A glycine sits in the first turn of a helix near the C-terminus of the target, a YlxR family protein from Congzhengia. Having no side chain, it leaves the backbone open to an approaching antibody. The sequence used here may be just one domain of the protein.

Target sequence: MGKHIPIRECICCRRKDEKQNYCRIVKTKEGFFVDSTHKKEGRGAYICPACLNDPALLKKRPLDRAFRQKVPEGVYAALADAREGKA

Starting antibody Fv, heavy and light variable domains: VH: EVQLVESGAEVKKPGSSVKVSCMASGGTFSSKYYSWVRQAPGQGLEWMGGIIPLYGTTNYAQKFQGRVTITADASTSTVYMELSSLRSEDTAVYYCARIFFPNTESGLSYVMDVWGQGTTVTVSS VL: QSALTQPASLSGSPGQSITISCSGSSSDPGLIASASWYQQHPGKAPKLIIYDVSKRPSGVSDRLSGSKSGTTASLTISGLQAEDEADYYCSSGDLDLTEVFGGGTKLTVL

The predicted pose of the binder on its target:
């Protein structure tokens, strides 16, 4: 059997793909991270590249819904920064 | 390589307004966070506010609330800072800076990693 | 009035080590949790030298180091040189996109 790569759903568009194709944001007790390893322990949210590159979708604050809390503006700014090069 | 180039020096009368520009080059503009920081002669650095051009989100230091307006124009990759009701105390060098958000052990952090060269604004009668 | 307190001036001799303090408030102990430091030579824009308390950007000398203890962040410059004569600012920003600078420290190398 080949390697199994878990499937994740984009929090914006609900499209499913292999997790390494998505940008992951994780919340831990230490804070929020843009998790480039996809292995950091914590509650994660996934965004596909198409939605990551659509500022109108990010303005709707999809992370707030995913984490069920107000997510600081700096996390959204870091997300926008990550679309240029994976953080 | 990202560079921030500010507009030239200005001489203004008390009661007028000034609008300083900061053009970003060598990178993506809309997705970054930009801040304005000023420094009066012989004084320290004072944060004024910032903007995320992608979202249009602004945040201002309480001291400048009501007098400062920060805007952005994505078509020219330029951030603007306008300060109204100028007083002699507003004589300063005005810097723009770009924010970088590194992952750290304690979560996301932010730093001002690129600075403009500064714009001298002189307010005199 | 800055929430971050720095000494206004410090001096040292070439070859010595010097430490610049940046004290936060006990009422906001997280203020210096991700402190940054900026160096500014006369007539120049500030330059980032330390972020996240102790991390150096590429190109910054390993003679500069940062640390924290309690509500105080510290910048240490070892092997003091004439080029270290500058103004030094600590800074704290948060993810709600607010920023505060310390009052600055003028370092003189004698």
């Amino acid at each position: 059997m080949g390697k199994h790569i878990p499937i994740r759903e984009c929090i914006c568009c609900r499209r499913k793909d292999e997790k390494q194709n998505y940008c992951r944001i994780v919340k831990t007790k230490e804070g929020f991270f843009v998790d480039s390893t996809h292995k950091k322990e914590g509650r994660g949210a996934y965004i596909c590249p198409a939605c990551l590159n659509d500022p109108a979708l990010l303005k709707k604050r999809p992370l707030d819904r995913a984490f069920r809390q107000k997510v600081p503006e700096g996390v959204y700014a870091a997300l926008a920064d990550a679309r240029e090069g994976k953080a | 390589e990202v560079q921030l180039v500010e507009s030239g020096a200005e001489v203004k009368k008390p009661g007028s307004s000034v609008k300083v520009s900061c053009m970003a080059s060598g990178g993506t503009f809309s997705s970054k966070y930009y801040s304005w920081v000023r420094q009066a002669p012989g004084q320290g650095l004072e944060w004024m506010g910032g903007i995320i051009p992608l979202y249009g989100t602004t945040n201002y230091a309480q001291k400048f609330q009501g007098r400062v307006t920060i805007t952005a124009d994505a078509s020219t990759s330029t951030v603007y800072m306008e300060l109204s009701s100028l007083r002699s105390e507003d004589t300063a060098v005005y810097y723009c800076a770009r924010i970088f958000f590194p992952n750290t052990e304690s979560g996301l952090s932010y730093v001002m990693d690129v600075w403009g060269q500064g714009t001298t604004v002189t307010v005199s009668s | 009035q800055s929430a971050l307190t720095q000494p206004a001036s410090l001096s040292g001799s070439p070859g010595q080590s010097i430490t610049i303090s940046c004290s936060g408030s006990s009422s906001d102990p997280g203020l210096i949790a991700s402190a940054s430091w900026y160096q500014q030579h006369p007539g120049k824009a500030p330059k980032l030298i330390i972020y996240d308390v102790s991390k150096r950007p590429s190109g910054v000398s390993d003679r500069l180091s940062g640390s924290k203890s309690g509500t105080t962040a510290s910048l240490t410059i070892s092997g003091l040189q004439a080029e270290d004569e500058a103004d030094y600012y600590c800074s704290s920003g948060d993810l709600d996109l607010t920023e505060v600078f310390g009052g600055g420290t003028k370092l003189t190398v004698l």

The structures and outcomes that follow are all computed predictions, and none has been checked by experiment. Numbering runs sequentially along each chain, and antibody residues are marked heavy or light.

The glycine is target Gly74, and its helix continues through Ala77, Ala78 and Ala80 to the acidic Asp81 and Glu84. The starting antibody lies along this helix and also reaches the target's strand at Phe32 to Val34 and its patch around Pro55 and Leu58. This antibody is the initial working design, the best so far, from which each mutant is made and against which it is judged.

Light Leu95 to Gly makes the modelled interface deteriorate. The leucine, in CDR-L3, packs on target Pro72 and Gly74 and forms a backbone hydrogen bond with Gly74. Glycine keeps that bond and adds one to target Glu73, but gives up the packing. Backbone bonding apparently cannot make up for the missing side chain.

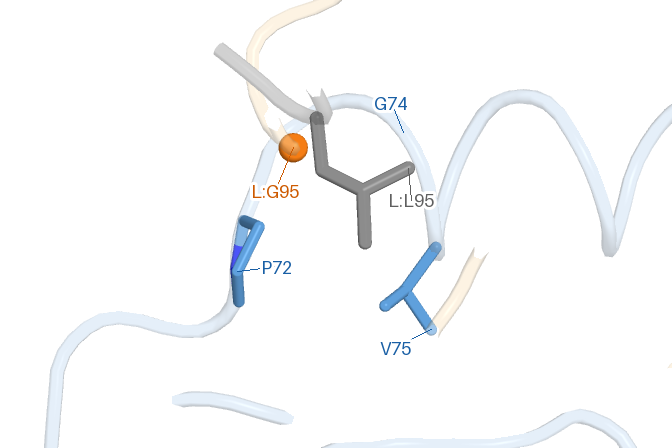
Light Leu95 to Gly near target Pro72, Gly74 and Val75, with the old side chain gray, the new one orange and target residues blue. These views use one predicted model apiece and draw its polar contacts as dashes; the description keeps to bonds found in a majority of the models.

With heavy Phe101 to Glu, the modelled interface deteriorates sharply. The CDR-H3 phenylalanine covers target Gly74, Ala77 and Ala78, whereas the mutant cannot be placed with confidence. A carboxylate is probably a poor match for this nonpolar surface, especially with target Asp81 nearby.

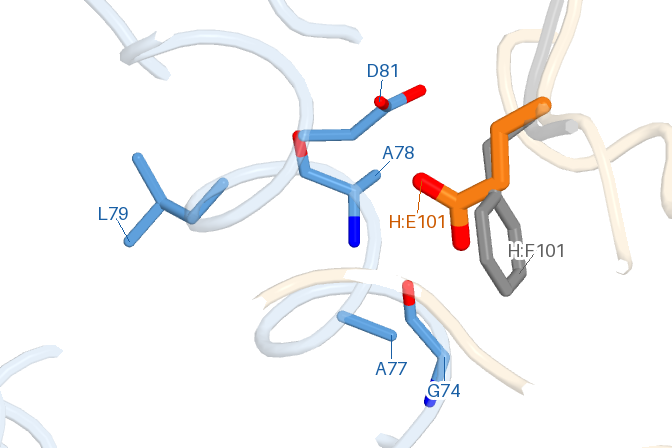
Heavy Phe101 to Glu, laid onto the earlier design's pose, beside target Gly74, Ala77, Ala78 and Asp81.

Heavy Thr104 to Ser leaves the modelled interface essentially unchanged. Both side chains only graze target Phe33, so the lost methyl group seems to matter little. The threonine stays.

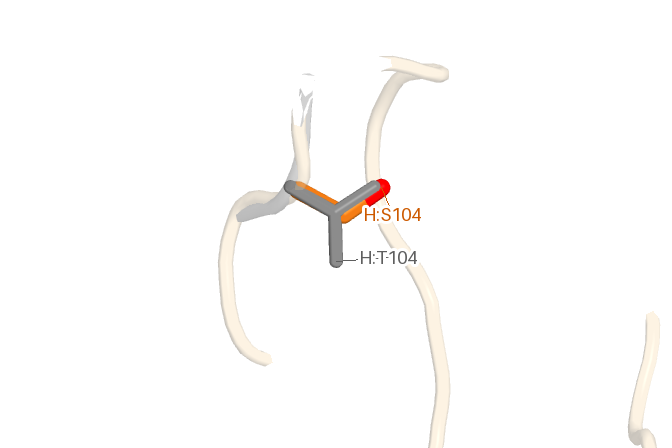
Heavy Thr104 to Ser, with no target residue near enough to be drawn.

Changing heavy Leu108 to Trp causes the modelled interface to deteriorate. This CDR-H3 leucine makes a backbone hydrogen bond with target Phe32 and packs on Phe32, Val75 and Ala78, bridging strand and helix. With tryptophan the pose is uncertain, perhaps because the indole is too large for that space.

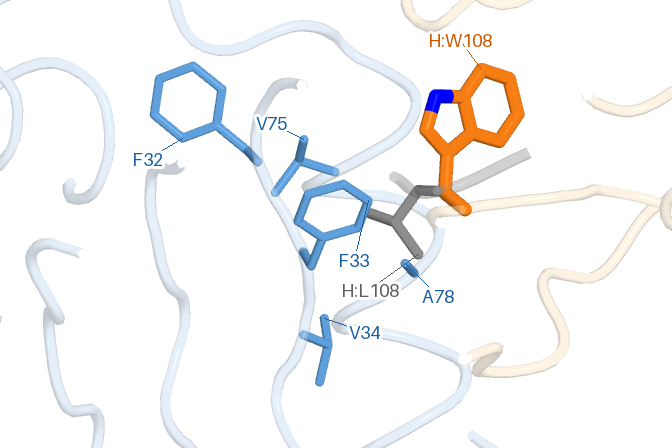
Heavy Leu108 to Trp among target Phe32, Phe33, Val34, Val75 and Ala78.

The next mutant combines heavy Lys32 to His, heavy Phe101 to Tyr and light Leu95 to Val, and the modelled interface deteriorates. Lysine's salt bridges to target Asp81 and Glu84 give way to histidine packing on Ala80. Tyrosine keeps target Ala77 and Ala78, loses Gly74 and gains a hydrogen bond to Asp81, while valine still holds Pro72 and the Gly74 backbone. The lost charge pairing is a plausible cause, though the replacements cannot be judged separately.

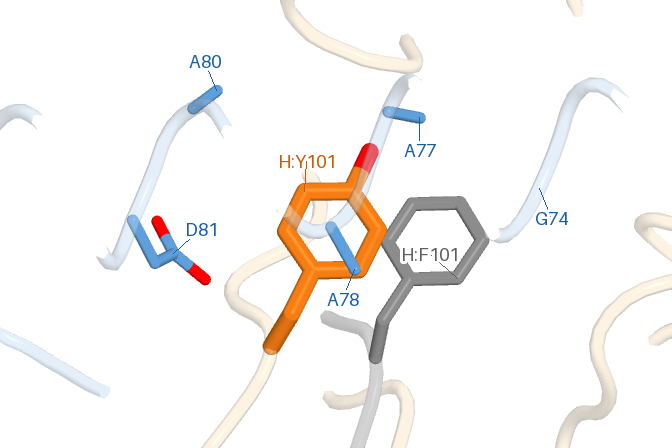
Heavy Phe101 to Tyr beside target Gly74, Ala77, Ala78 and Asp81.

Heavy Lys32 to Asn, heavy Leu54 to Gln and light Leu95 to Asn together make the modelled interface deteriorate severely. No reliable pose emerges. Neutral amides now stand in for the salt-bridging lysine and for leucines that packed on target Pro55 and Pro72, and any of these losses could contribute.

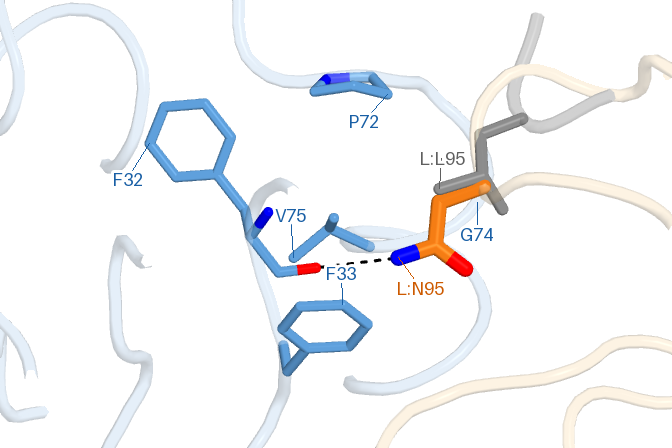
Light Leu95 to Asn near target Phe32, Pro72, Gly74 and Val75.

With heavy Thr28 to Ser, heavy Ile52 to Leu and heavy Asp113 to Glu, the modelled interface improves. Serine preserves the threonine's hydrogen bond and packing with target Glu84, and heavy position 113 has no stable contact in either form. The clearest difference is in CDR-H2, where isoleucine only brushed target Glu73 and Ala77 but leucine packs on Ala77 and Ala80. This mutant alone cannot assign the credit, and all three replacements enter the working design.

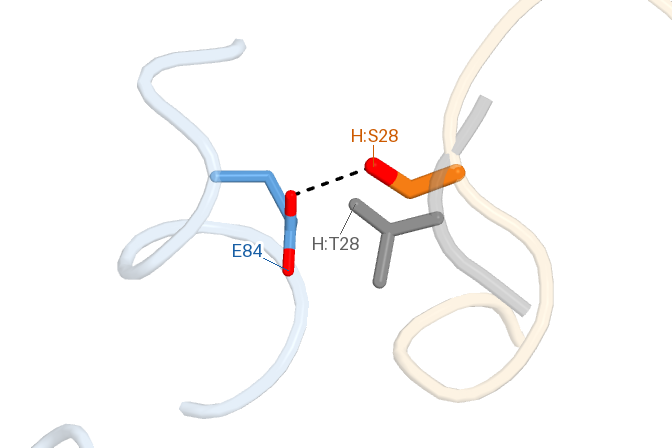
Heavy Thr28 to Ser beside target Glu84.

Heavy Ile99 to Leu, heavy Ser106 to Phe and heavy Val111 to Ala come next, and the modelled interface improves. Their own contacts explain little: the leucine just reaches target Asp81, the phenylalanine skims Glu30 and Phe33 much as serine did, and the alanine makes no lasting contact. Elsewhere, heavy Phe101 gains packing on target Asp81, heavy Leu54 meets target Asn53, and light Asp96 hydrogen-bonds to the target Glu73 backbone, while heavy Leu108 loses contacts with the strand. CDR-H3 may be settling differently. All three replacements are carried forward.

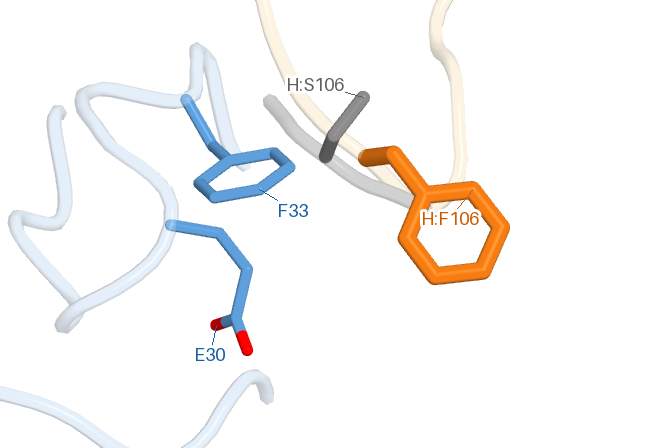
Heavy Ser106 to Phe near target Glu30 and Phe33.

On changing heavy Phe100 to Leu, the modelled interface deteriorates. Neither residue contacts the target consistently, but heavy Leu54 loses its packing on target Asn53. Any effect is presumably indirect.

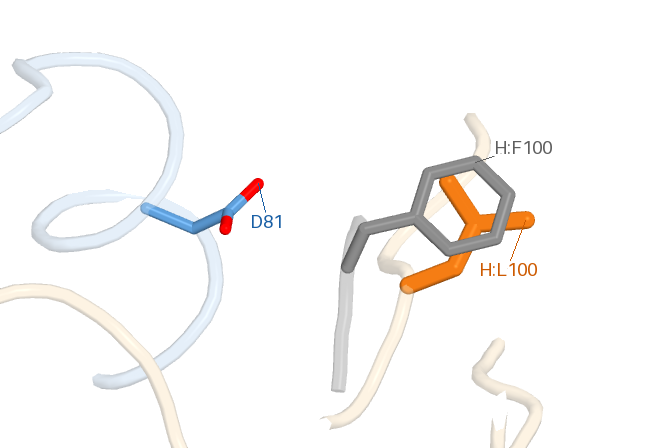
Heavy Phe100 to Leu near target Asp81.

Heavy Leu108 to Phe brings a large deterioration of the modelled interface. The leucine now packs on target Gly74, and phenylalanine keeps this contact and adds Phe33. However, heavy Tyr55 loses its hydrogen bond to the target Leu52 backbone and its packing on target Leu57, touching Lys59 and Tyr76 instead. As with tryptophan, the extra bulk may disturb how the whole antibody sits.

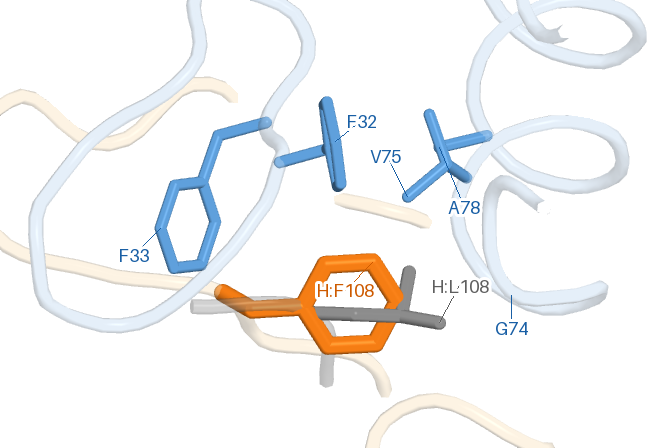
Heavy Leu108 to Phe among target Phe32, Phe33, Gly74, Val75 and Ala78.

When heavy Gly27 to Ser, heavy Thr104 to Ser and heavy Gly107 to Glu are combined, the modelled interface deteriorates. Heavy position 27 stays clear of the target, and the others make only glancing contacts before and after. Heavy Leu54 loses target Asn53, and heavy Tyr55 loses target Ala80. Since heavy Thr104 to Ser was neutral earlier, the glycine replacements are the likelier cause, possibly through restricting loop shape.

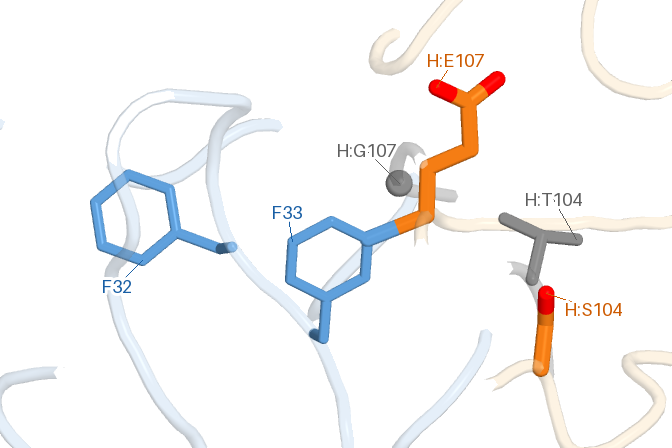
Heavy Gly107 to Glu and heavy Thr104 to Ser near target Phe32 and Phe33.

Heavy Thr57 to Leu improves the modelled interface. In the working design this CDR-H2 threonine packs on target Leu58, and the longer leucine spans both Leu58 and Glu73. Heavy Asn59 also gains a hydrogen bond to target Glu73, and heavy Phe101 a backbone hydrogen bond to target Asp81. A flexible nonpolar side chain seems to fill the space between these parts of the target better. The replacement joins the working design.

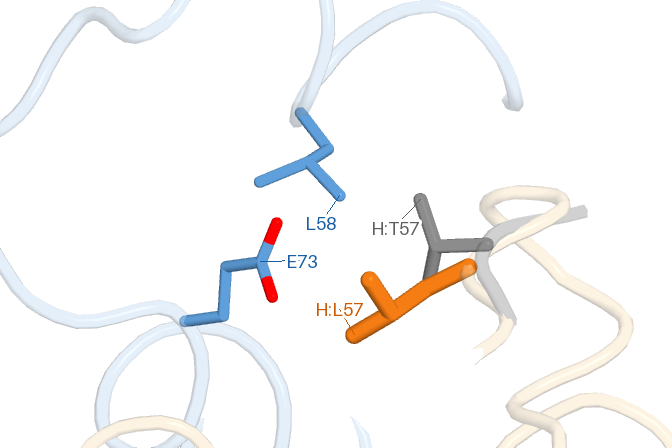
Heavy Thr57 to Leu between target Leu58 and Glu73.

Reverting heavy Leu52 to Ile makes the modelled interface deteriorate. Isoleucine retains target Ala77 but not Ala80, and heavy Asn59 loses its bond to target Glu73. Because the residues are isomers, shape is the likely reason: leucine branches farther from the backbone. This supports a role for heavy Leu52 in the earlier combined gain.

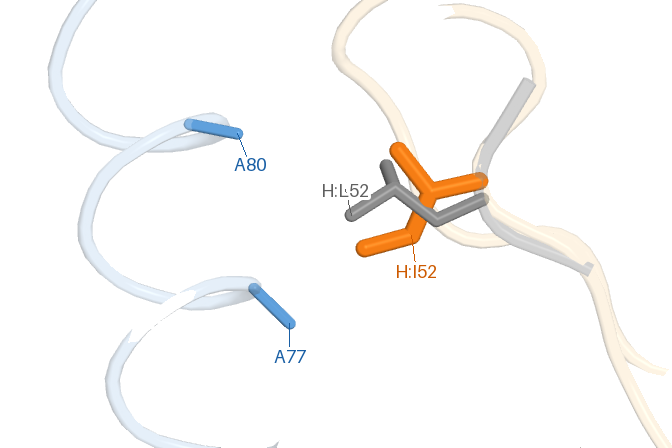
Heavy Leu52 to Ile against target Ala77 and Ala80.

For heavy Thr104 to Ser, heavy Phe106 to Ser and light Ser34 to Tyr, the modelled interface holds about level. The heavy positions still only skim the target around Phe33, and the light position has no steady contact with either side chain. A hydrogen bond from heavy Ser28 to target Glu84 appears as that from heavy Asn59 to target Glu73 disappears. The ring at heavy position 106 looks dispensable in this combination, but the mutant is not adopted.

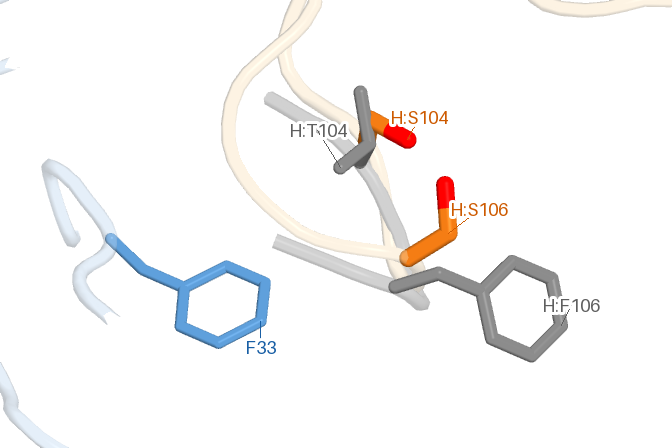
Heavy Phe106 to Ser and heavy Thr104 to Ser near target Phe33.

Heavy Phe100 to Leu, now in the presence of heavy Leu57, leaves the modelled interface much the same. A faint contact with target Asp81 goes, as does the backbone bond from heavy Phe101, while heavy Leu108 trades target Gly74 for Phe32. The same replacement was unfavorable before, so its effect may depend on the surrounding sequence. Phenylalanine is retained.

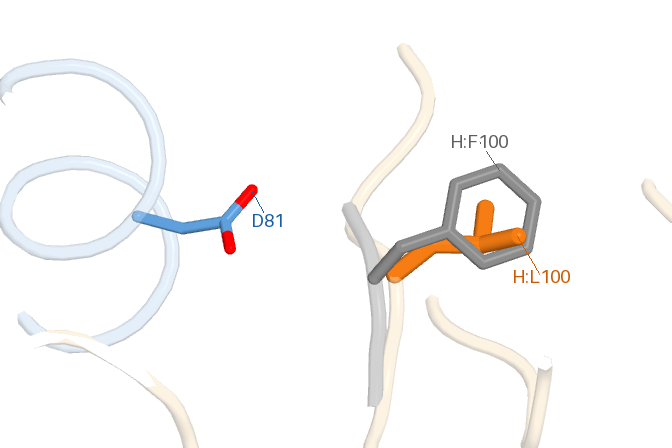
Heavy Phe100 to Leu in the updated design, near target Asp81.

With heavy Tyr55 to Ser, heavy Phe101 to Ile and heavy Gly107 to Asp, the modelled interface deteriorates greatly. The tyrosine hydrogen-bonds to the target Leu52 backbone and packs on target Pro55, Leu57, Leu58 and Ala80, whereas serine touches only Leu58 and Lys59. Isoleucine keeps target Ala77 and Ala78 but loses Asp81, and aspartate, like the glycine, hardly meets the strand. Removing both rings probably costs much of the packing, though the share of each replacement is unknown.

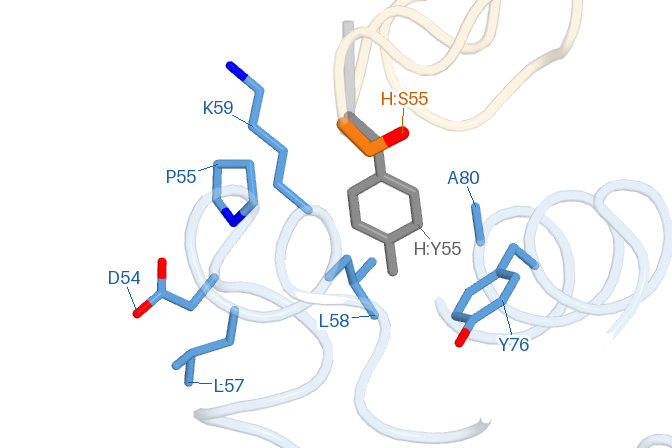
Heavy Tyr55 to Ser among target Pro55, Leu57, Leu58, Lys59 and Ala80.

Heavy Leu57 to Phe produces a marked deterioration of the modelled interface. The ring keeps target Glu73 but exchanges Leu58 for Tyr76, and nearby heavy Tyr55 loses its bond to target Leu52 and its packing on target Leu57. With leucine favored over both threonine and phenylalanine, this space appears to suit a medium-sized aliphatic side chain.

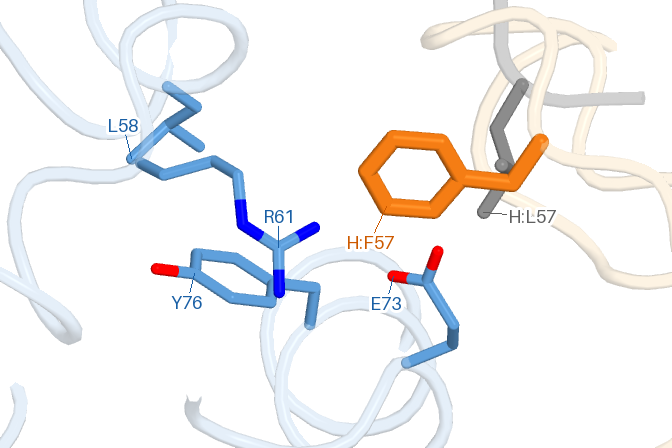
Heavy Leu57 to Phe near target Leu58, Glu73 and Tyr76.

The best design overall is therefore the working design carrying heavy Thr28 to Ser, Ile52 to Leu, Thr57 to Leu, Ile99 to Leu, Ser106 to Phe, Val111 to Ala and Asp113 to Glu, with the light chain unchanged. Its interface is confidently modelled and much improved over the start.

Final sequence: VH: EVQLVESGAEVKKPGSSVKVSCMASGGSFSSKYYSWVRQAPGQGLEWMGGILPLYGLTNYAQKFQGRVTITADASTSTVYMELSSLRSEDTAVYYCARLFFPNTEFGLSYAMEVWGQGTTVTVSS VL: QSALTQPASLSGSPGQSITISCSGSSSDPGLIASASWYQQHPGKAPKLIIYDVSKRPSGVSDRLSGSKSGTTASLTISGLQAEDEADYYCSSGDLDLTEVFGGGTKLTVL

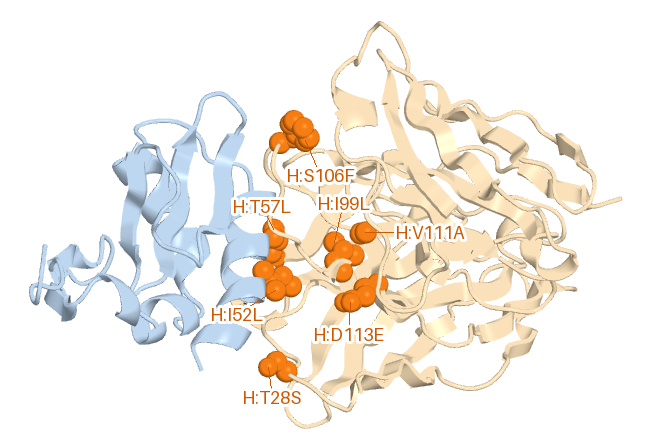
The whole final complex, with the target pale blue, the antibody pale orange and side chains that differ from the start as orange spheres.

Against this target, the predictions favor well-fitted nonpolar cover for the small residues of the helix: heavy Phe101 over target Ala77 and Ala78, heavy Leu52 over Ala77 and Ala80, and heavy Leu108 at Gly74. At the start of the helix, they favor light Leu95, which combines packing on target Pro72 with a backbone bond to Gly74, and heavy Leu57, which links target Glu73 to Leu58 while heavy Asn59 hydrogen-bonds to Glu73. Heavy Tyr55 supplies a ring and a hydrogen bond to the neighboring target patch, and heavy Lys32 supplies positive charge for target Asp81 and Glu84, although both were replaced only alongside other changes.

The predictions disfavor an acid at heavy position 101, aromatic bulk at heavy 57 or 108, isoleucine at heavy 52 and glycine at light 95. More tentatively, they discourage putting an acid in place of heavy Gly107. The lightly touching heavy positions 104 and 106 appear to allow more freedom.